The target was an N-acetylmuramoyl-L-alanine amidase domain-containing protein from Bacteroidota, possibly one domain of the full protein.

Target sequence: MKRHIKYIIVHSTATFDPKVSQFYGDFHYVVERSGEIKRIHPESSIVKNVPEADNEAIHIAYAGGRNKSGNLGDTRTPVQEESLFNKIIALSVKYPSARIMGHEEFDAASGCPGFSVKEWLKGYEPGIAVA

The site spanned strands, helices and loops, mixing charged side chains with hydrophobic patches. The binder was an antibody Fv.

Starting sequences: VH: QVQLVQSGAEVKKPGASVKVSCKASGYTFTDHWMNWVRQAPGQGLEWMGDILPRAGAAQYDKKFQGRVTMTRDTSISTAYMELSRLRSDDTAVYYCARTYDGPGGGANMDVWGQGTTVTVSS VL: DIQMTQSPSFLSASVGDRVTITCRASQGFENHLAWYQQKPEKAPKRLIYALDKLASGVPSRFSGSGSGTEFTLTISSLQPEDFATYYCQQHILQIFTFGQGTKLEIK

Modelled complex:
Amino acid sequence: MKRHIKYIIVHSTATFDPKVSQFYGDFHYVVERSGEIKRIHPESSIVKNVPEADNEAIHIAYAGGRNKSGNLGDTRTPVQEESLFNKIIALSVKYPSARIMGHEEFDAASGCPGFSVKEWLKGYEPGIAVA
Amino acid sequence: QVQLVQSGAEVKKPGASVKVSCKASGYTFTDHWMNWVRQAPGQGLEWMGDILPRAGAAQYDKKFQGRVTMTRDTSISTAYMELSRLRSDDTAVYYCARTYDGPGGGANMDVWGQGTTVTVSS
Amino acid sequence: DIQMTQSPSFLSASVGDRVTITCRASQGFENHLAWYQQKPEKAPKRLIYALDKLASGVPSRFSGSGSGTEFTLTISSLQPEDFATYYCQQHILQIFTFGQGTKLEIK
């Protein structure tokens, strides 16, 4: 069954240790610290994460989002940032009605994904590392 | 019958602020992004930004960043655009417009308000 | 930054003519293109969305096409009510960008 996709929602896994794949179940895609993209669920599946959006959303995360002190923040590696950007563009082409949003835009208290997706997409130049 | 009805014309002095309202009816207000687009006399359409009423998330074109605020009140299905520190070149007609985001289409503006004329003069 | 440039800025034509208006994007996704018609002192009206899909109630004489970074609006047989200003628009990376407009006048 083909779902109508209105949102591409960007997350972190909210983890420090990137080898904790057991937390990947809340996402369609996870970008590993190496930049490898893991497909967790088919795009046709509803993944429960953001209740008001899930029926019409693709959820993509990067593995990370907590520093060694356990605080939320932007912990993307340069290759994660590039892979995440490229995958988001591909999804946007596939789902032309979809808006690219951060989880925090639905739930400000989440602190997810630890950076402003809007500002990132305005300023990011592929192939140049951004901290 | 989807309708967007805007507040009436405004005359302002330079340095003031203006807040334009856009009341939606005939659809689920929280399901669709709302755009604000302006048009100076004799000029083209200029996108200012949009807001998702469900989340209250707004984004602004960089030209207006720092001077514009887009908000909404979901209890009365109304979107608002406030532009501050007005100058004479802010004289324009201001439109709200609903985003169409149905299957197979890129985001576009299917329903427009009637426009609100804002005149900024000393 | 994505920029949209329309040509021509002004077009004079007679009833019955075939009219083509061009929109060029500095970068673009083809299926994100829309066309709007605006008459004096009226709000814009959507004509075409998703490159080539006709909005409800729009006459079949209007059509959209294009690929890459060049897109066209065609009116196959111009009618008196078609004299207006036409805008292209694209939605890319959460940004809406309009072309500068093409004013279509009666010859």

Numbering is sequential along each chain, and binder residues are marked heavy or light. At the start, heavy Trp33, heavy Asp50 and light His91 surrounded target Arg99, while CDR-H3 reached target His4, Lys6 and Ser97. All structures here were predicted, and the binding outcomes were computed from them, not measured.

## Trial 1: heavy G102I

Isoleucine replaced heavy Gly102 in CDR-H3, whose backbone hydrogen-bonded to target Ser97. Predicted affinity for the target worsened, and the starting design remained the incumbent. The variant could not be placed reliably, so its contacts offered no explanation. A branched side chain may have restricted a loop shape that glycine allowed.

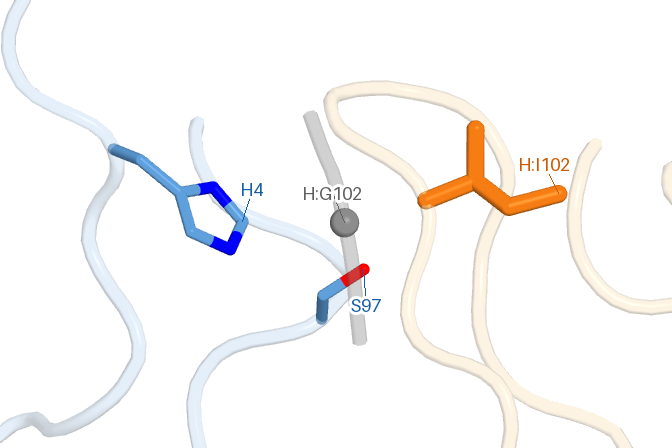
Heavy G102I, with the old residue in gray, the new one in orange, and target His4 and Ser97 in blue. These views use one predicted model apiece and draw its polar contacts as dashes; some don't hold up in repeat predictions, and the text doesn't count them.

## Trial 2: light Q94N

Light Gln94 in CDR-L3, which lay against target Ile100 and hydrogen-bonded to its backbone, was shortened to asparagine. All told, the Q94N variant was predicted to bind far more strongly, and it became the incumbent.

Light Asn94 kept the same contacts. Nearby, light Leu93 gained contact with target Phe85, while light His91 lost its packing against target Arg99. The shorter amide probably preserved the hydrogen bond while letting the loop sit more comfortably on the target.

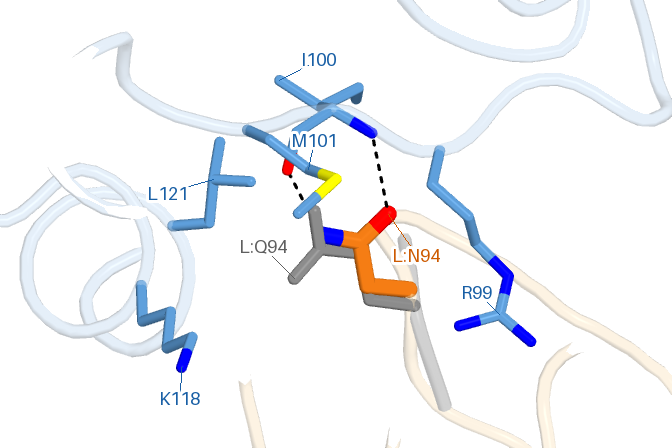
Light Q94N beside target Arg99, Ile100, Met101, Lys118 and Leu121.

## Trial 3: heavy W33F

Phenylalanine replaced heavy Trp33 in CDR-H1, which rested on target Arg99 and Met101. W33F in the binder left predicted binding about as it was, and was not kept.

Heavy Phe33 stayed against target Arg99 and exchanged Met101 for Tyr7. Light Gln27 lost a hydrogen bond to the backbone of target Pro126. A smaller aromatic ring apparently sufficed to cover the arginine.

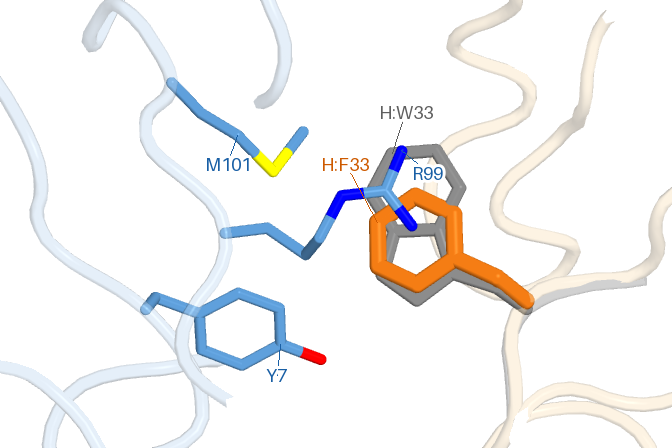
Heavy W33F with target Tyr7, Arg99 and Met101.

## Trial 4: light N94W

Light Asn94, which touched target Ile100 and bonded to its backbone, became tryptophan. Computed affinity fell sharply, and the incumbent stood.

Light Trp94 lay along target Ser97, Ala98 and Arg99 and hydrogen-bonded to the Ala98 backbone. The contacts with target Ile100 vanished, and light Leu93 left target Phe85. The ring was probably too bulky for the asparagine's place, and its new contacts did not seem to compensate.

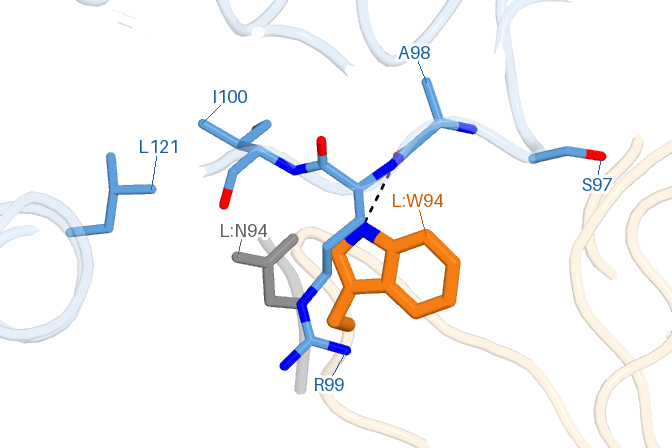
Light N94W with target Ser97, Ala98, Arg99, Ile100 and Leu121.

## Trial 5: heavy W33D

Aspartate replaced heavy Trp33, the ring lying on target Arg99 and Met101. Overall, the W33D variant was predicted to bind more weakly, and it was set aside.

The Fv adopted a different pose, with heavy Asp33 forming a salt bridge to target Arg39. Removing the ring and adding a charge near heavy Asp50 may have made the original arrangement less favorable.

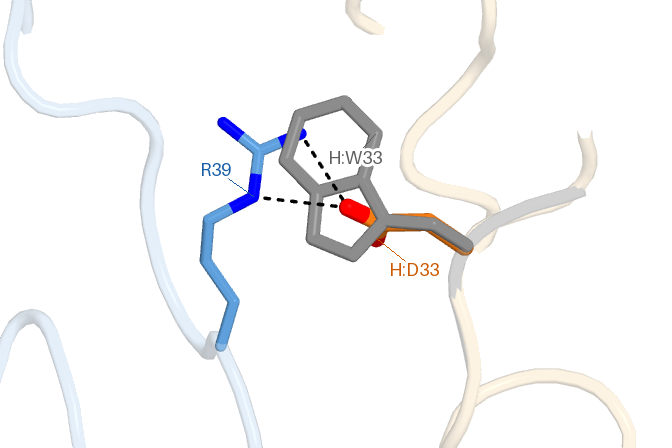
Heavy W33D and target Arg39, with the old binder laid onto the new pose.

## Trial 6: heavy G105V

Heavy Gly105 in CDR-H3, which only grazed target Ser97, became valine. This replacement strengthened modelled binding and joined light Q94N in the incumbent.

Heavy Val105 itself made only glancing contact with target Pro96 and Ser97. Light His91 regained its packing on target Arg99. Meanwhile, heavy Asp101 lost its packing against target Lys6 and its backbone bond to target Ser97, and light Gln27 lost its bond to target Pro126. These contacts did not clearly explain the gain; valine may have stiffened a glycine-rich loop in a useful shape.

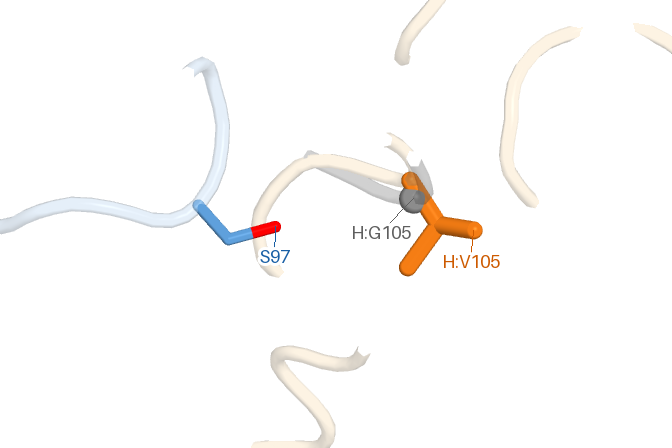
Heavy G105V next to target Ser97.

## Trial 7: heavy D50M

Methionine replaced heavy Asp50 in CDR-H2, the salt-bridge partner of target Arg99. Predicted affinity worsened greatly, so the aspartate stayed.

Heavy Met50 still touched the arginine, but the pose shifted and heavy Gly106 lost a backbone hydrogen bond to target Ser97. Nonpolar contact was likely a poor substitute for a negative charge beside an arginine enclosed by the interface.

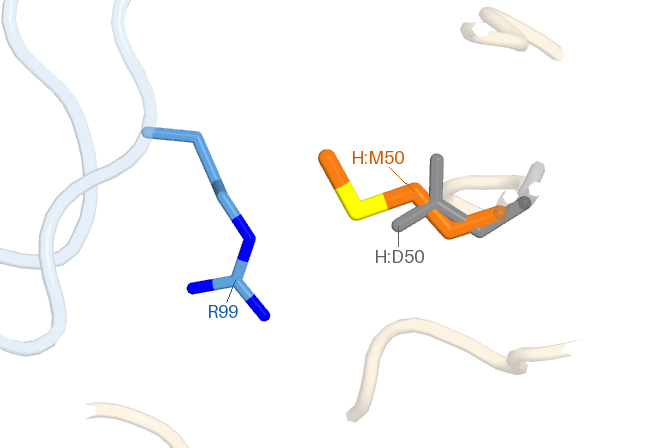
Heavy D50M facing target Arg99.

## Trial 8: heavy W33F

Heavy Trp33, still against target Arg99 and Met101, was again changed to phenylalanine, now with heavy Val105 present. All told, the variant was expected to bind much as the incumbent did, and tryptophan was retained.

The ring again met target Tyr7 and Arg99. Heavy Asp101 recovered its packing against target Lys6, while light His91 lost its own against target Arg99. The repeat suggested that either aromatic residue could serve here.

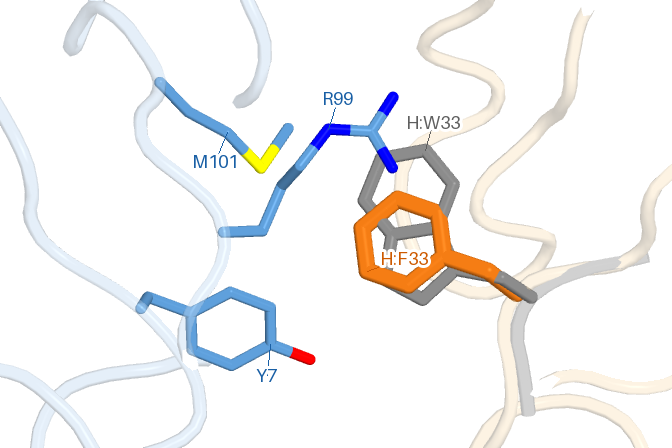
Heavy W33F among target Tyr7, Arg99 and Met101.

## Trial 9: heavy A57R

Heavy Ala57 in CDR-H2, in faint contact with target Met101 and Glu105, became arginine. A57R in the binder weakened predicted binding severely and was dropped.

Heavy Arg57 lay against target Glu105 and hydrogen-bonded to its backbone, without forming a salt bridge. Heavy Gly106 lost its backbone bond to target Ser97. Accommodating a long, charged side chain probably cost more than the added contacts returned.

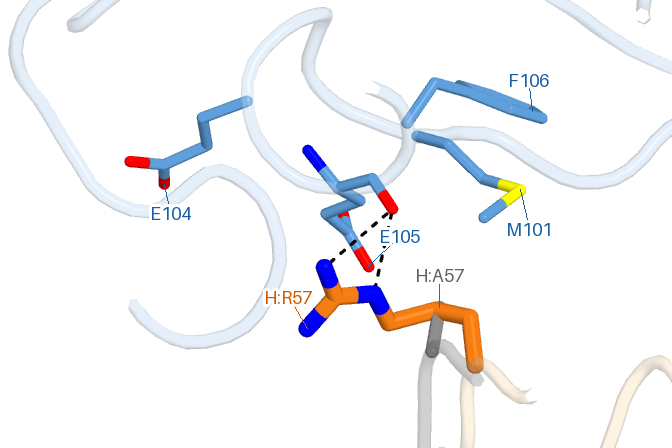
Heavy A57R near target Met101, Glu104, Glu105 and Phe106.

## Trial 10: heavy A107N

Asparagine replaced heavy Ala107 in CDR-H3, which just brushed target Pro96. Computed affinity improved, and the variant became the incumbent.

Heavy Asn107 hydrogen-bonded to target Arg99 and to the backbone of target Ser97. Heavy Tyr60 lost its backbone bond to target Lys122, and light Asn94 no longer packed against target Ile100, though its hydrogen bond remained. An amide can both donate and accept hydrogen bonds, which likely suited this polar patch well enough to outweigh those losses.

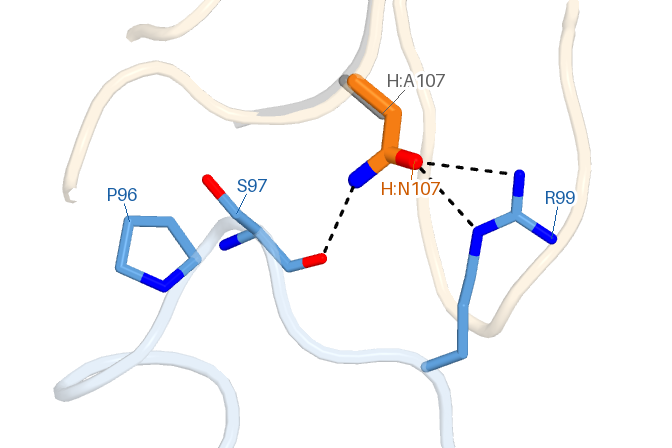
Heavy A107N with target Pro96, Ser97 and Arg99.

## Trial 11: light E30Y

Light Glu30 in CDR-L1, which scarcely reached target Val93, became tyrosine. On balance, the E30Y variant was predicted to bind about as strongly, and it was not carried forward.

Light Tyr30 hydrogen-bonded to target Ser92, and light Asn94 settled back against target Ile100, but heavy Val105 lost a backbone bond to target Ser97. The gains and the loss may have cancelled.

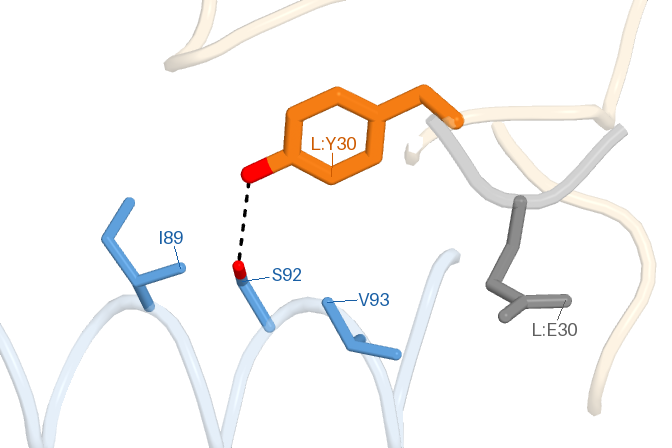
Light E30Y beside target Ile89, Ser92 and Val93.

## Trial 12: light Q27R

Arginine replaced light Gln27 in CDR-L1, which skimmed the target from Glu125 to Ile128. The replacement left modelled binding essentially unchanged, and the incumbent stood.

Light Arg27 rested on target Pro126 and Gly127, and light Asn94 regained its packing against target Ile100. No salt bridge formed with target Glu125. Extra contact at this edge of the site apparently counted for little.

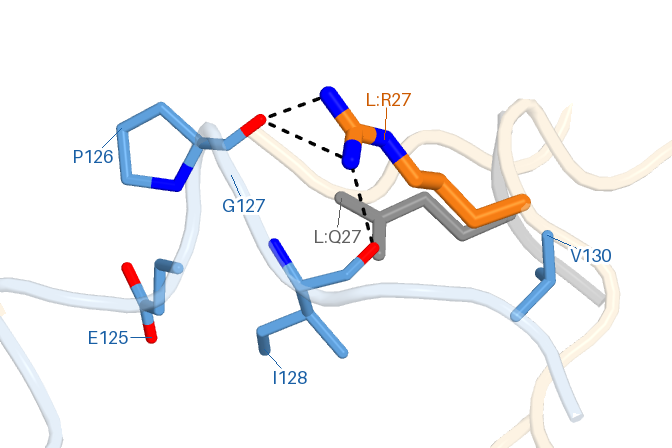
Light Q27R along target Glu125, Pro126, Gly127, Ile128 and Val130.

## Trial 13: light N94K

Light Asn94, hydrogen-bonded to the backbone of target Ile100, became lysine. Predicted affinity dropped steeply, and asparagine was kept.

No dependable pose emerged, so the new contacts were unknown. Lysine was possibly too long, as glutamine and tryptophan seemed to be, and it may also have brought a positive charge close to target Lys118.

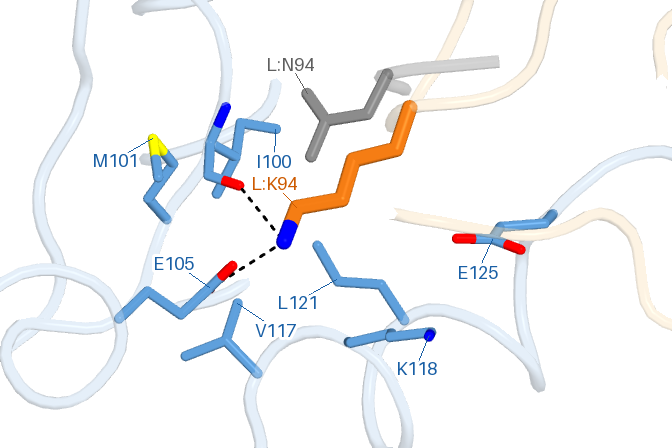
Light N94K with target Ile100, Met101, Glu105, Lys118 and Leu121.

## Trial 14: heavy W33Q

Glutamine replaced heavy Trp33, which covered target Arg99 and Met101. All told, the W33Q variant was predicted to bind more weakly and was not adopted.

Heavy Gln33 hydrogen-bonded to target Arg99, which also gained packing from heavy Leu52 and a backbone bond from heavy Ala57. However, the arginine lost its hydrogen bond with heavy Asn107 and its packing with light His91. Target Ser97 gained packing from heavy Asn107 but lost its bond to the heavy Val105 backbone. As with aspartate, polar contacts seemed unable to replace an aromatic face.

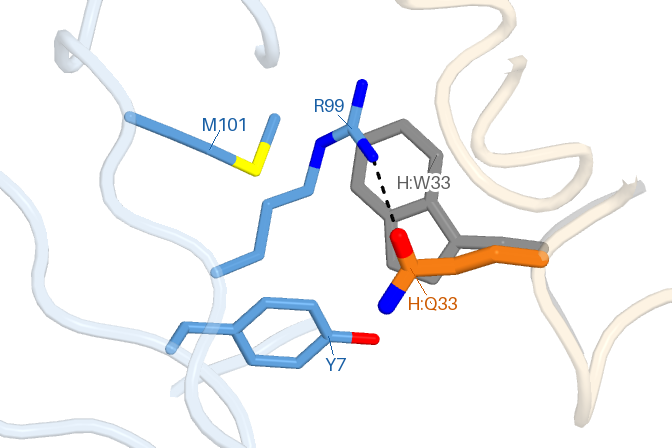
Heavy W33Q with target Tyr7, Arg99 and Met101.

## The final design

The best design of the series carried light Q94N and heavy G105V/A107N. It was predicted to bind far more strongly than the start, and its interface was modelled with confidence.

Final sequences: VH: QVQLVQSGAEVKKPGASVKVSCKASGYTFTDHWMNWVRQAPGQGLEWMGDILPRAGAAQYDKKFQGRVTMTRDTSISTAYMELSRLRSDDTAVYYCARTYDGPGVGNNMDVWGQGTTVTVSS VL: DIQMTQSPSFLSASVGDRVTITCRASQGFENHLAWYQQKPEKAPKRLIYALDKLASGVPSRFSGSGSGTEFTLTISSLQPEDFATYYCQQHILNIFTFGQGTKLEIK

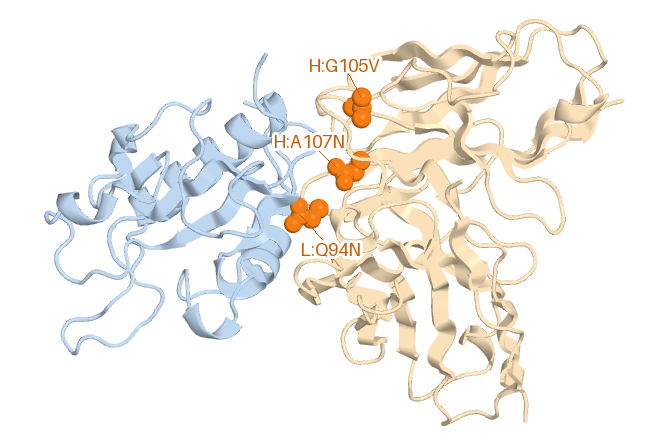
The whole final complex, with the target in pale blue, the binder in pale orange, and the side chains that differ from the start as orange spheres.

## What the target wanted from a binder

The predictions favored a binder centered on the target stretch from Ser97 to Met101. Target Arg99 was best served by an acid at heavy 50, an aromatic ring at heavy 33 and a small amide at heavy 107, with light His91 alongside. At light 94, the short amide of asparagine suited the backbone of target Ile100. In CDR-H3, whose backbone bonded to target Ser97, glycine was preferred at heavy 102 and valine at heavy 105.

Around this core, heavy Asp101 paired with target Lys6, heavy Arg54 paired with target Glu56, and heavy Leu52 and Ala55 covered target Phe106, although no trial tested those positions.

The predictions disfavored long or bulky side chains at light 94, aspartate or glutamine at heavy 33, methionine in place of the acid at heavy 50, arginine at heavy 57 and isoleucine at heavy 102. Added contacts at the rim, from light 27 or light 30, brought no clear predicted benefit.